Biochemist: The target is a bacterial Smr domain-containing protein.

Target sequence: MKSLDLHGISHESAKVLVVTFIDSNLDKLPIEIITGNSNYMKKIVLDIVNKYDLKASPKNYYNLGCLVINN

Starting nanobody sequence: QVQLVESGGGLVQAGGSLRLSCAASGFTDNSFSTHWYRQAPGKEREWVAAILWRTGRTHYADSVKGRFTISRDNAKNTVYLQMNSLKPEDTAVYYCNVIELRYNGPNPQYWGQGTQVTVSS

A model of the two together, with the target as the first chain:
């Protein structure tokens, strides 16, 4: 599963990278986006994922800093 | 070793134009994005524009859309920011930022030293 790690990436740069990552992997879902503990970074990712009509969920119950993106 | 060199800054009157350059060396593939940021004294660093190396796709902040154009020259490994219809509020140090997309680990970032743009009224 391919993973995009957003640690150390600014919010505006992250928007560009997330769009690029999803576009490049639409036929290779699931993919993973690591947001860390930033609620604002998670909102950025969730808003973009919703525009693609995809689903995002935490990787597991205790790790909310990693989102799995699926159909 | 990756190196980034910005150039093209200077003093210009409002309504004028400048073209910034970000020359890159030391990259071995084309899976990266180039971003321009700016920072005025006493303000937070502001994202301006981005270009994806492989696709040429561009993105702009609302404050510069229609006035600034980001482009690249693959043969020279150089990204340009064409700034038209400049306003005094565009006065800032402009920074080139390159993010190498690896998709299997951390994404290295590289920053240039910055180039000053001053727009007088």
């Amino acid at each position: 599963m391919k993973s995009l790690d957003l640690h150390g990436i600014s919010h505006e740069s992250a928007k560009v990278l997330v769009v690029t990552f999803i576009d490049s992997n639409l036929d290779k879902l699931p993919i993973e986006i690591i947001t860390g503990n930033s609620n604002y970074m998670k909102k950025i990712v969730l808003d973009i994922v919703n525009k693609y009509d995809l689903k995002a969920s935490p990787k597991n119950y205790y790790n909310l800093g990693c989102l799995v993106i699926n159909n | 070793q990756v190196q980034l060199v910005e150039s093209g800054g200077g003093l210009v009157q409002a309504g004028g134009s400048l073209r910034l350059s970000c020359a890159a060396s030391g990259f071995t593939d084309n899976s990266f994005s180039t971003h321009w940021y700016r920072q005025a004294p006493g303000k937070e660093r502001e994202w301006v524009a981005a270009i994806l190396w492989r696709t040429g796709r561009t993105h702009y902040a609302d404050s510069v859309k229609g006035r600034f154009t980001i482009s690249r020259d693959n043969a020279k490994n150089t990204v340009y920011l064409q700034m038209n219809s400049l306003k005094p509020e565009d006065t800032a140090v402009y920074y080139c930022n390159v993010i190498e997309l690896r998709y299997n680990g951390p994404n290295p970032q590289y920053w240039g030293q910055g180039t000053q743009v001053t727009v007088s009224s």

Structural biologist: Every structure and outcome we discuss is a computed prediction, not an experimental measurement.

Biochemist: Numbering sequentially along each chain, the first nanobody substitution is N97S. Is predicted binding tighter or looser?

Structural biologist: Much looser. N97, in CDR3, only grazes target S13, yet with the shorter serine the nanobody cannot be placed reliably on the target. So faint a contact doesn't explain so large a loss. The starting design remains the incumbent, our best so far.

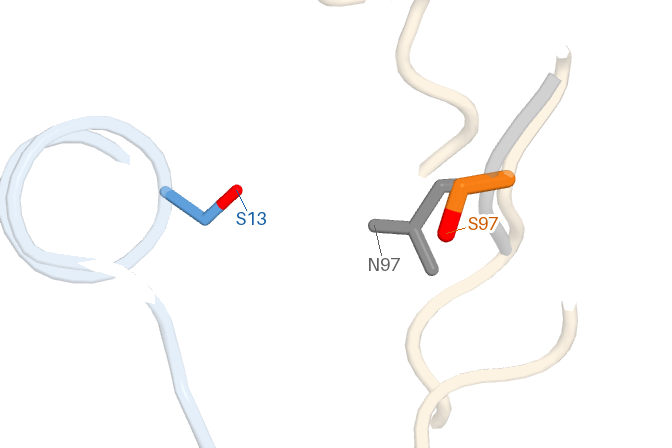
N97S is laid onto the earlier design's pose near target S13, with the old side chain gray, the new one orange and the target blue. These views use one predicted model apiece and draw its polar contacts as dashes; the text goes by what most predictions agree on, which may be fewer bonds.

Biochemist: Does Y103S improve predicted binding to the target?

Structural biologist: No, it makes it worse, and the incumbent stays. Y103, in CDR3, rests against target L4 and F21, while its backbone hydrogen-bonds to that of target S3. With serine, the binding position becomes uncertain. Serine has the same backbone groups, so I suspect it fails to make up for the ring's hydrophobic contacts.

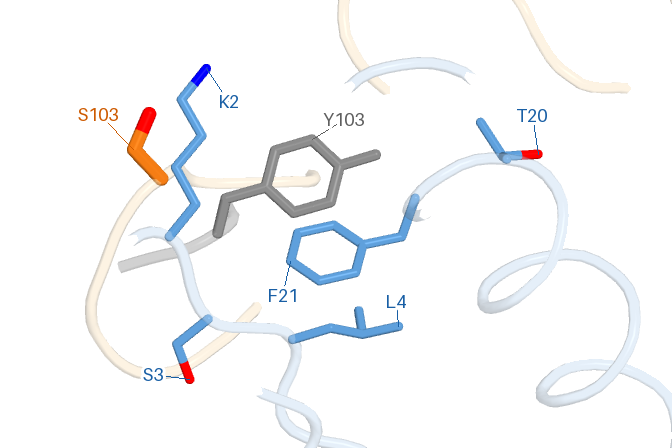
Y103S is shown with target K2, S3, L4, T20 and F21.

Biochemist: Is the effect of L101S on modelled affinity positive, negative, or null?

Structural biologist: Positive. Leucine at this CDR3 position sits against target L17, which serine hardly reaches. Giving up a hydrophobic contact doesn't explain a gain, though leucine's shape may fit the loop awkwardly. The L101S design becomes the incumbent.

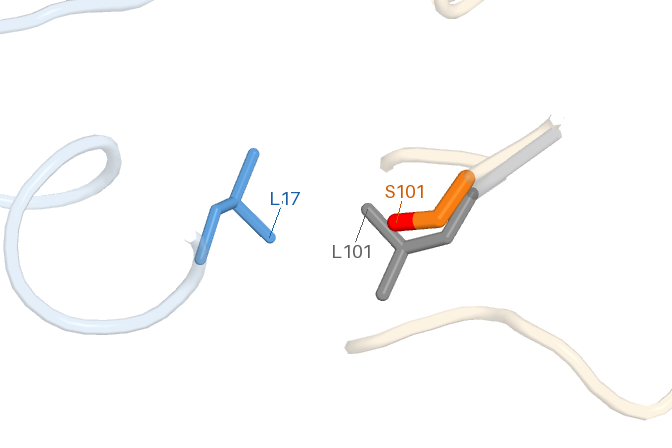
L101S is shown beside target L17.

Biochemist: Should we expect tighter or looser binding after Y103L and P106N together?

Structural biologist: Far looser, so neither is kept. In the incumbent's CDR3, Y103 lies against target S3, L4 and F21, and P106 brushes target D5. The new design has no dependable binding position. Leucine may be a poor stand-in for a flat ring, or losing proline may slacken the loop, but the two effects can't be separated.

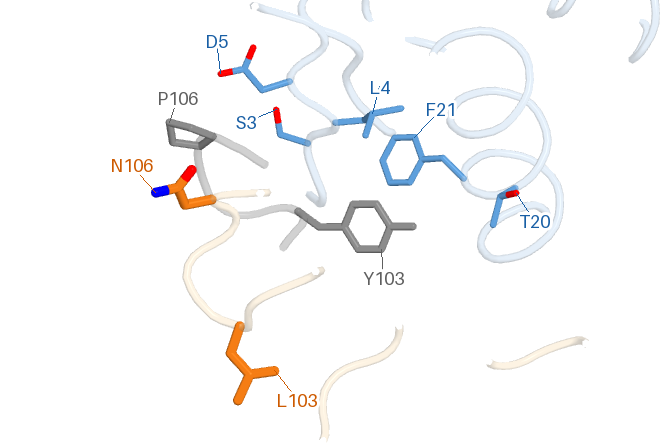
Y103L and P106N are laid onto the earlier design's pose, with target S3, L4, D5, T20 and F21.

Biochemist: Does Y103E improve binding in the model?

Structural biologist: No, it makes it much worse, and the incumbent stands. Tyrosine's contacts with target S3, L4 and F21 give way to an uncertain placement of the whole nanobody. A charged carboxylate is a poor partner for leucine and phenylalanine, and this incumbent, at least, seems to depend on the ring.

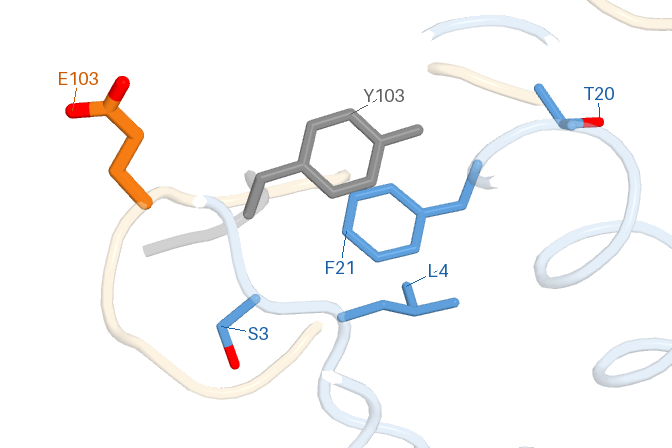
Y103E is laid onto the earlier design's pose, with target S3, L4, T20 and F21.

Biochemist: Take R57K, S101I and P106R together. Is the predicted effect on affinity positive, negative, or null?

Structural biologist: Positive, and all three carry forward. In CDR2, R57 has no consistent partner, whereas lysine forms a salt bridge with target D23. In CDR3, R106 replaces proline's glancing contact with a salt bridge to target D5 and lies against both D5 and target H7. The nanobody's I101 only skims target L17, as serine does, and its Y103 loses contact with target L4. Pairing with the target's acidic residues plausibly drives the gain, but no single substitution can take the credit.

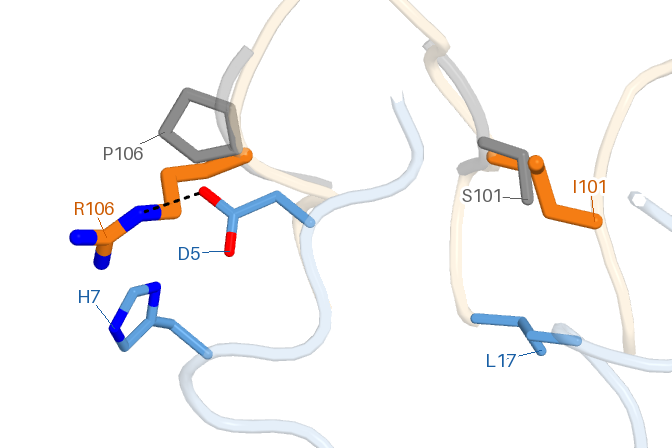
P106R and S101I are shown with target D5, H7 and L17.

Biochemist: Tighter or looser predicted binding after L52V?

Structural biologist: Tighter, making this the incumbent. Leucine at this CDR2 position presses against target T20, while the smaller valine only brushes target V16 and T20. Elsewhere, the nanobody's Y103 regains target L4. Trimming the side chain may let the two surfaces settle together more comfortably.

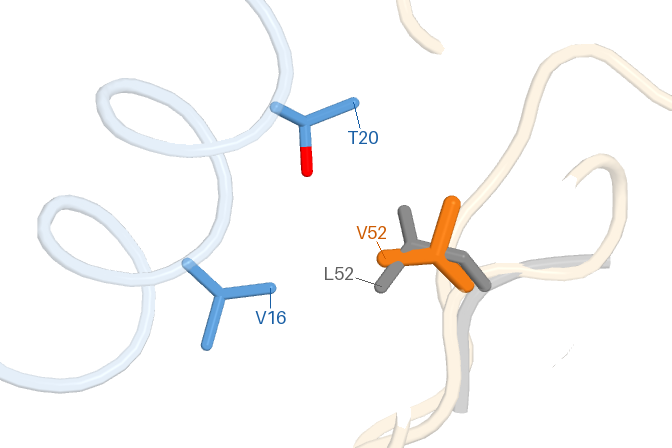
L52V is shown with target V16 and T20.

Biochemist: Do S31N and F32Y together improve computed binding?

Structural biologist: Yes, and both join the incumbent. Neither CDR1 position has a consistent target contact before or after. The differences appear in CDR3, where I101 now rests against target L17 and I99 lets go of it. That suggests an indirect effect on loop shape, though the contacts don't establish the cause or which substitution matters.

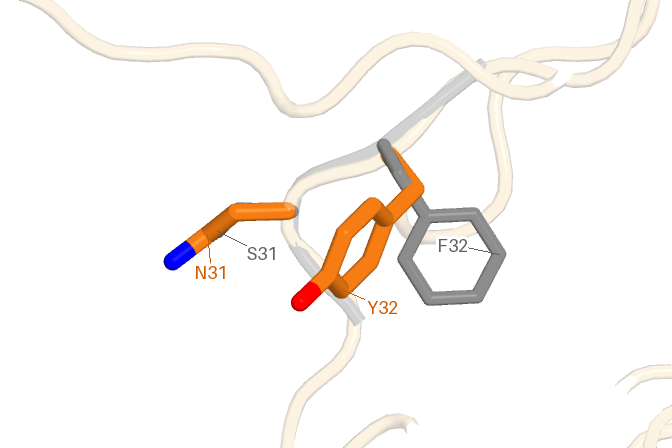
S31N and F32Y are shown, with no target residue close enough to draw.

Biochemist: Is the expected effect of H35N on affinity positive, negative, or null?

Structural biologist: Strongly negative, so histidine stays. H35, in CDR1, hydrogen-bonds to target S13 and fits against both S13 and V16 on the target's helix. Asparagine keeps the hydrogen bond but loses the close fit. I infer that the ring's ability to fill this space matters.

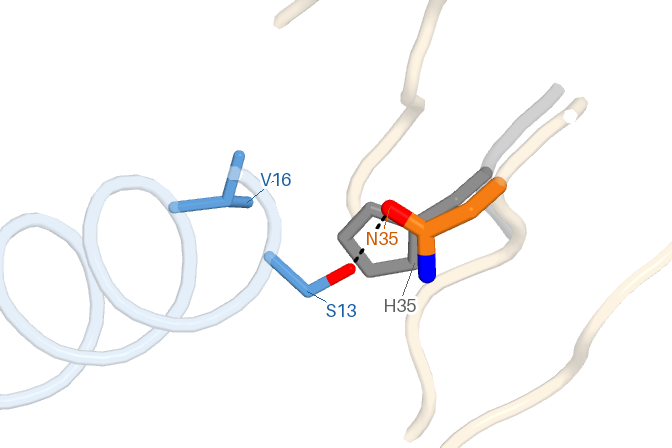
H35N is shown with target S13 and V16.

Biochemist: Does the model give tighter or looser binding after I99F?

Structural biologist: Much looser, and the incumbent holds. Isoleucine at this CDR3 position contacts target I9, while phenylalanine lies against target L17 instead. The nanobody also loses the H35 hydrogen bond to target S13, the I101 contact with target L17 and the Y103 contact with target L4. The larger ring probably pushes other parts of the interface out of place.

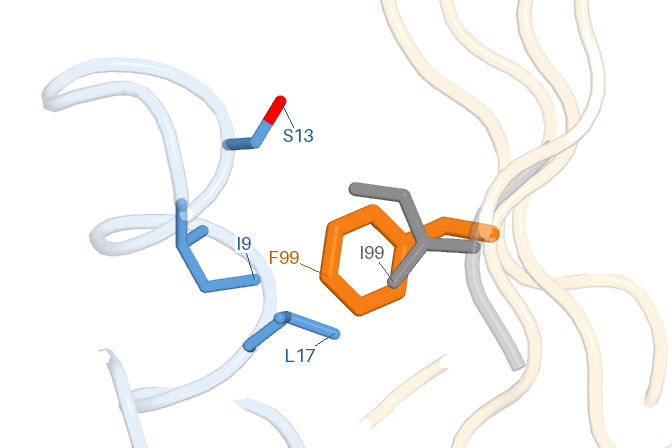
I99F is shown with target I9, S13 and L17.

Biochemist: Is R102L predicted to improve binding?

Structural biologist: No, it makes it worse, so arginine stays. Either side chain at this CDR3 position makes only marginal contact with target S3 and L4, which leaves the loss unexplained. A polar residue may simply suit this part of the loop better.

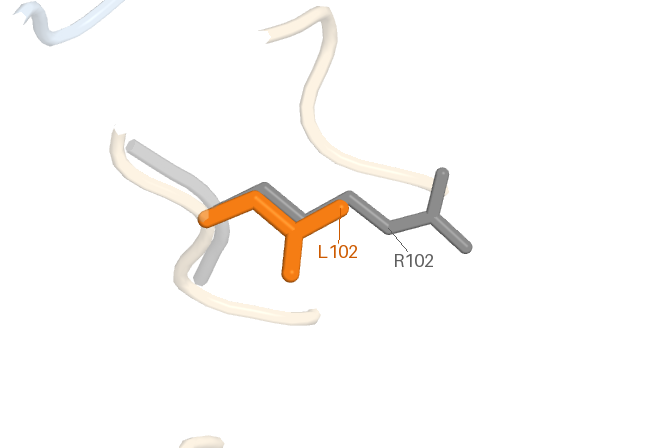
R102L is shown, with no target residue near enough to appear.

Biochemist: And K57W: a positive, negative, or null effect on computed affinity?

Structural biologist: Strongly negative, and lysine is retained. This CDR2 residue trades its salt bridge with target D23 for hydrophobic contact with target V16 and V19. The nanobody's H59 loses target V16, while its I99 regains target L17. The lost charge may contribute, but so may the bulky indole intruding where H59 meets the helix.

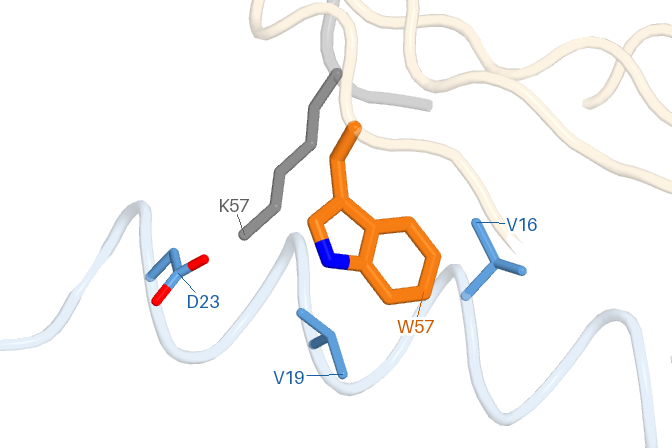
K57W is shown with target V16, V19 and D23.

Biochemist: Tighter or looser modelled binding after R106H?

Structural biologist: Looser, so the incumbent is unchanged. The CDR3 arginine forms a salt bridge with target D5 and leans on target H7. Histidine, shorter and mostly uncharged, scarcely reaches D5. The nanobody's I99 picks up target L17, but that apparently doesn't make up for arginine's reach and charge.

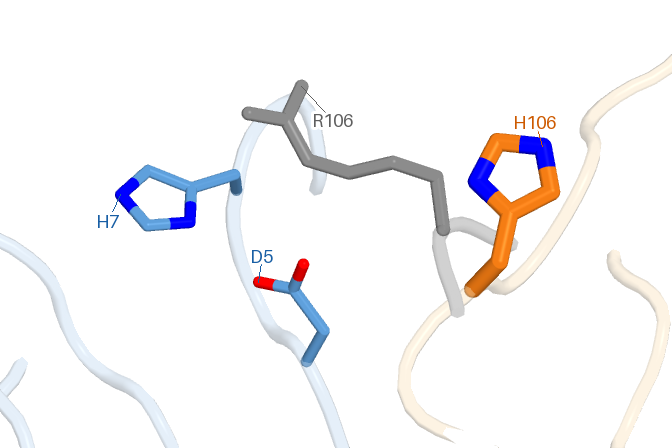
R106H is shown with target D5 and H7.

Biochemist: Do N107V and Q109N together improve predicted binding?

Structural biologist: No, they make it far worse, and neither is kept. In CDR3, N107 hydrogen-bonds to the backbone of target D5, while Q109 bonds to the backbone of target G8 and rests against target I9. Valine contacts I9, but its side chain cannot hydrogen-bond, and the shorter N109 only grazes G8 and I9. Target L17 also passes from the nanobody's I101 to its I99. Losing the bonds to the target's backbone is the likely cost, though I can't divide it between the substitutions.

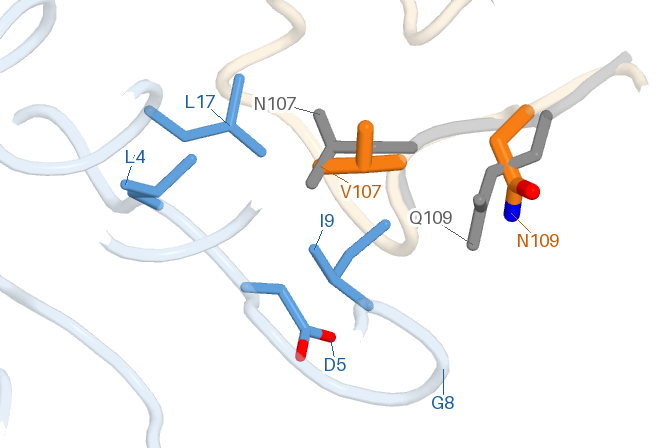
N107V and Q109N are shown with target L4, D5, G8, I9 and L17.

Biochemist: Is the modelled effect of T34I with K57F on affinity positive, negative, or null?

Structural biologist: Essentially null, so the incumbent stays. Position 34, in CDR1, has no consistent target contact either way. In CDR2, phenylalanine gives up the salt bridge with target D23 and finds no regular partner, while I99 in CDR3 gains target L17. Unless T34I compensates, that bridge is dispensable, which points toward crowding as tryptophan's problem.

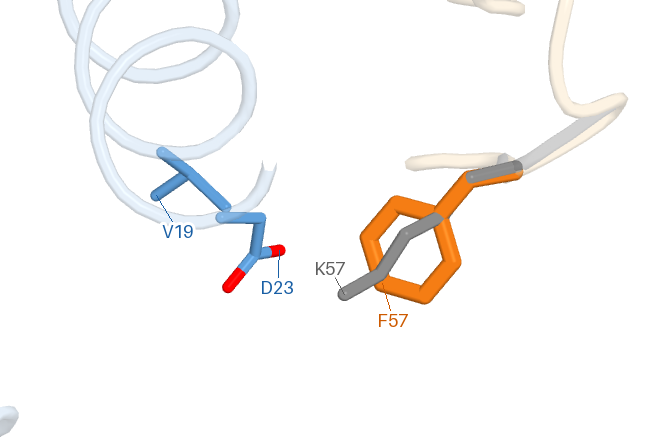
K57F is shown with target V19 and D23.

Biochemist: Tighter or looser predicted binding after T34V with Y103E?

Structural biologist: Neither, really, and the pair isn't carried forward. CDR1 position 34 again has no lasting target contact. In this incumbent, Y103 lies against target K2, L4 and F21. Glutamate keeps only K2, adding a salt bridge to it, and target L17 shifts from the nanobody's I101 to its I99. Y103E is very costly in the earlier design, so context seems to matter. The new bridge, the substitutions adopted since, or T34V could be offsetting the lost ring.

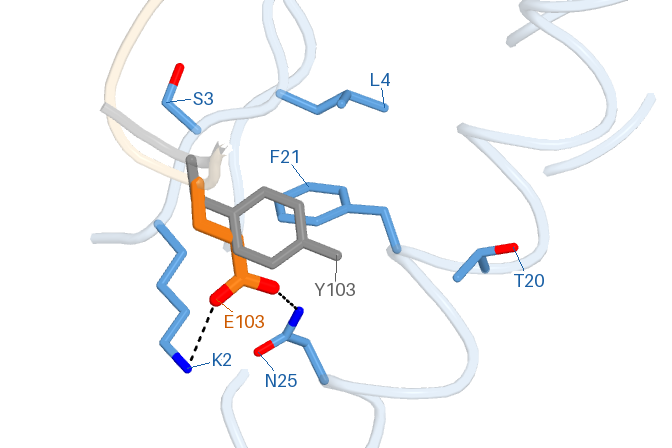
Y103E is shown with target K2, S3, L4, T20, F21 and N25.

Biochemist: Which design is best overall?

Structural biologist: The incumbent, carrying S31N, F32Y, L52V, R57K, L101I (by way of serine) and P106R. It is predicted to bind far better than the start, and its interface is modelled with confidence.

Final sequence: QVQLVESGGGLVQAGGSLRLSCAASGFTDNNYSTHWYRQAPGKEREWVAAIVWRTGKTHYADSVKGRFTISRDNAKNTVYLQMNSLKPEDTAVYYCNVIEIRYNGRNPQYWGQGTQVTVSS

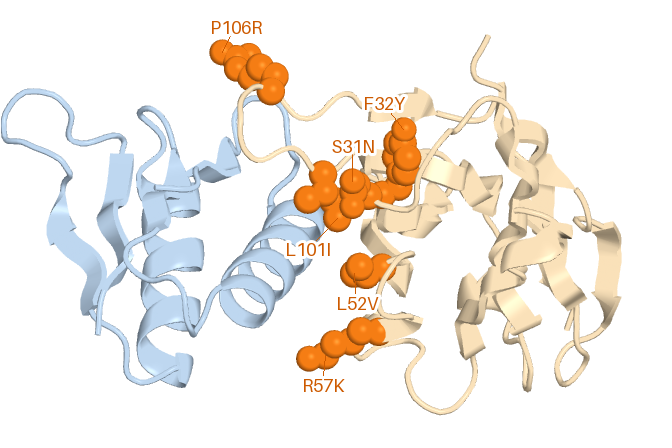
The whole final complex is shown with the target pale blue, the nanobody pale orange and the side chains that differ from the start as orange spheres.

Biochemist: So what does this target want from a binder?

Structural biologist: Along the target's helix, the predictions favor snug rings and small hydrophobic residues. The nanobody's H35 bonds to target S13, its framework Y37 bonds to target S10 and S13, and its W47 rests against target E12. Its H35, A50 and H59 gather around target V16, and valine is preferred to leucine at 52.

In CDR3, they favor I99 against target I9, and polar N107 and Q109 reaching the backbone of target D5 and G8. They also favor a long, positive side chain at 106 for target D5. The nanobody's I101 meets target L17 and its K57 pairs with target D23, though neither contact is shown to be essential. Tyrosine is the safest choice at 103, facing target K2, L4 and F21, with glutamate tolerated only in the later design alongside T34V.

The predictions argue against oversized rings such as phenylalanine at 99 or tryptophan at 57, against removing the ring at 35, and against giving up the hydrogen bonds from 107 and 109 together. They also favor keeping the nanobody's N97 and R102, whose faint contacts don't make them safe to replace.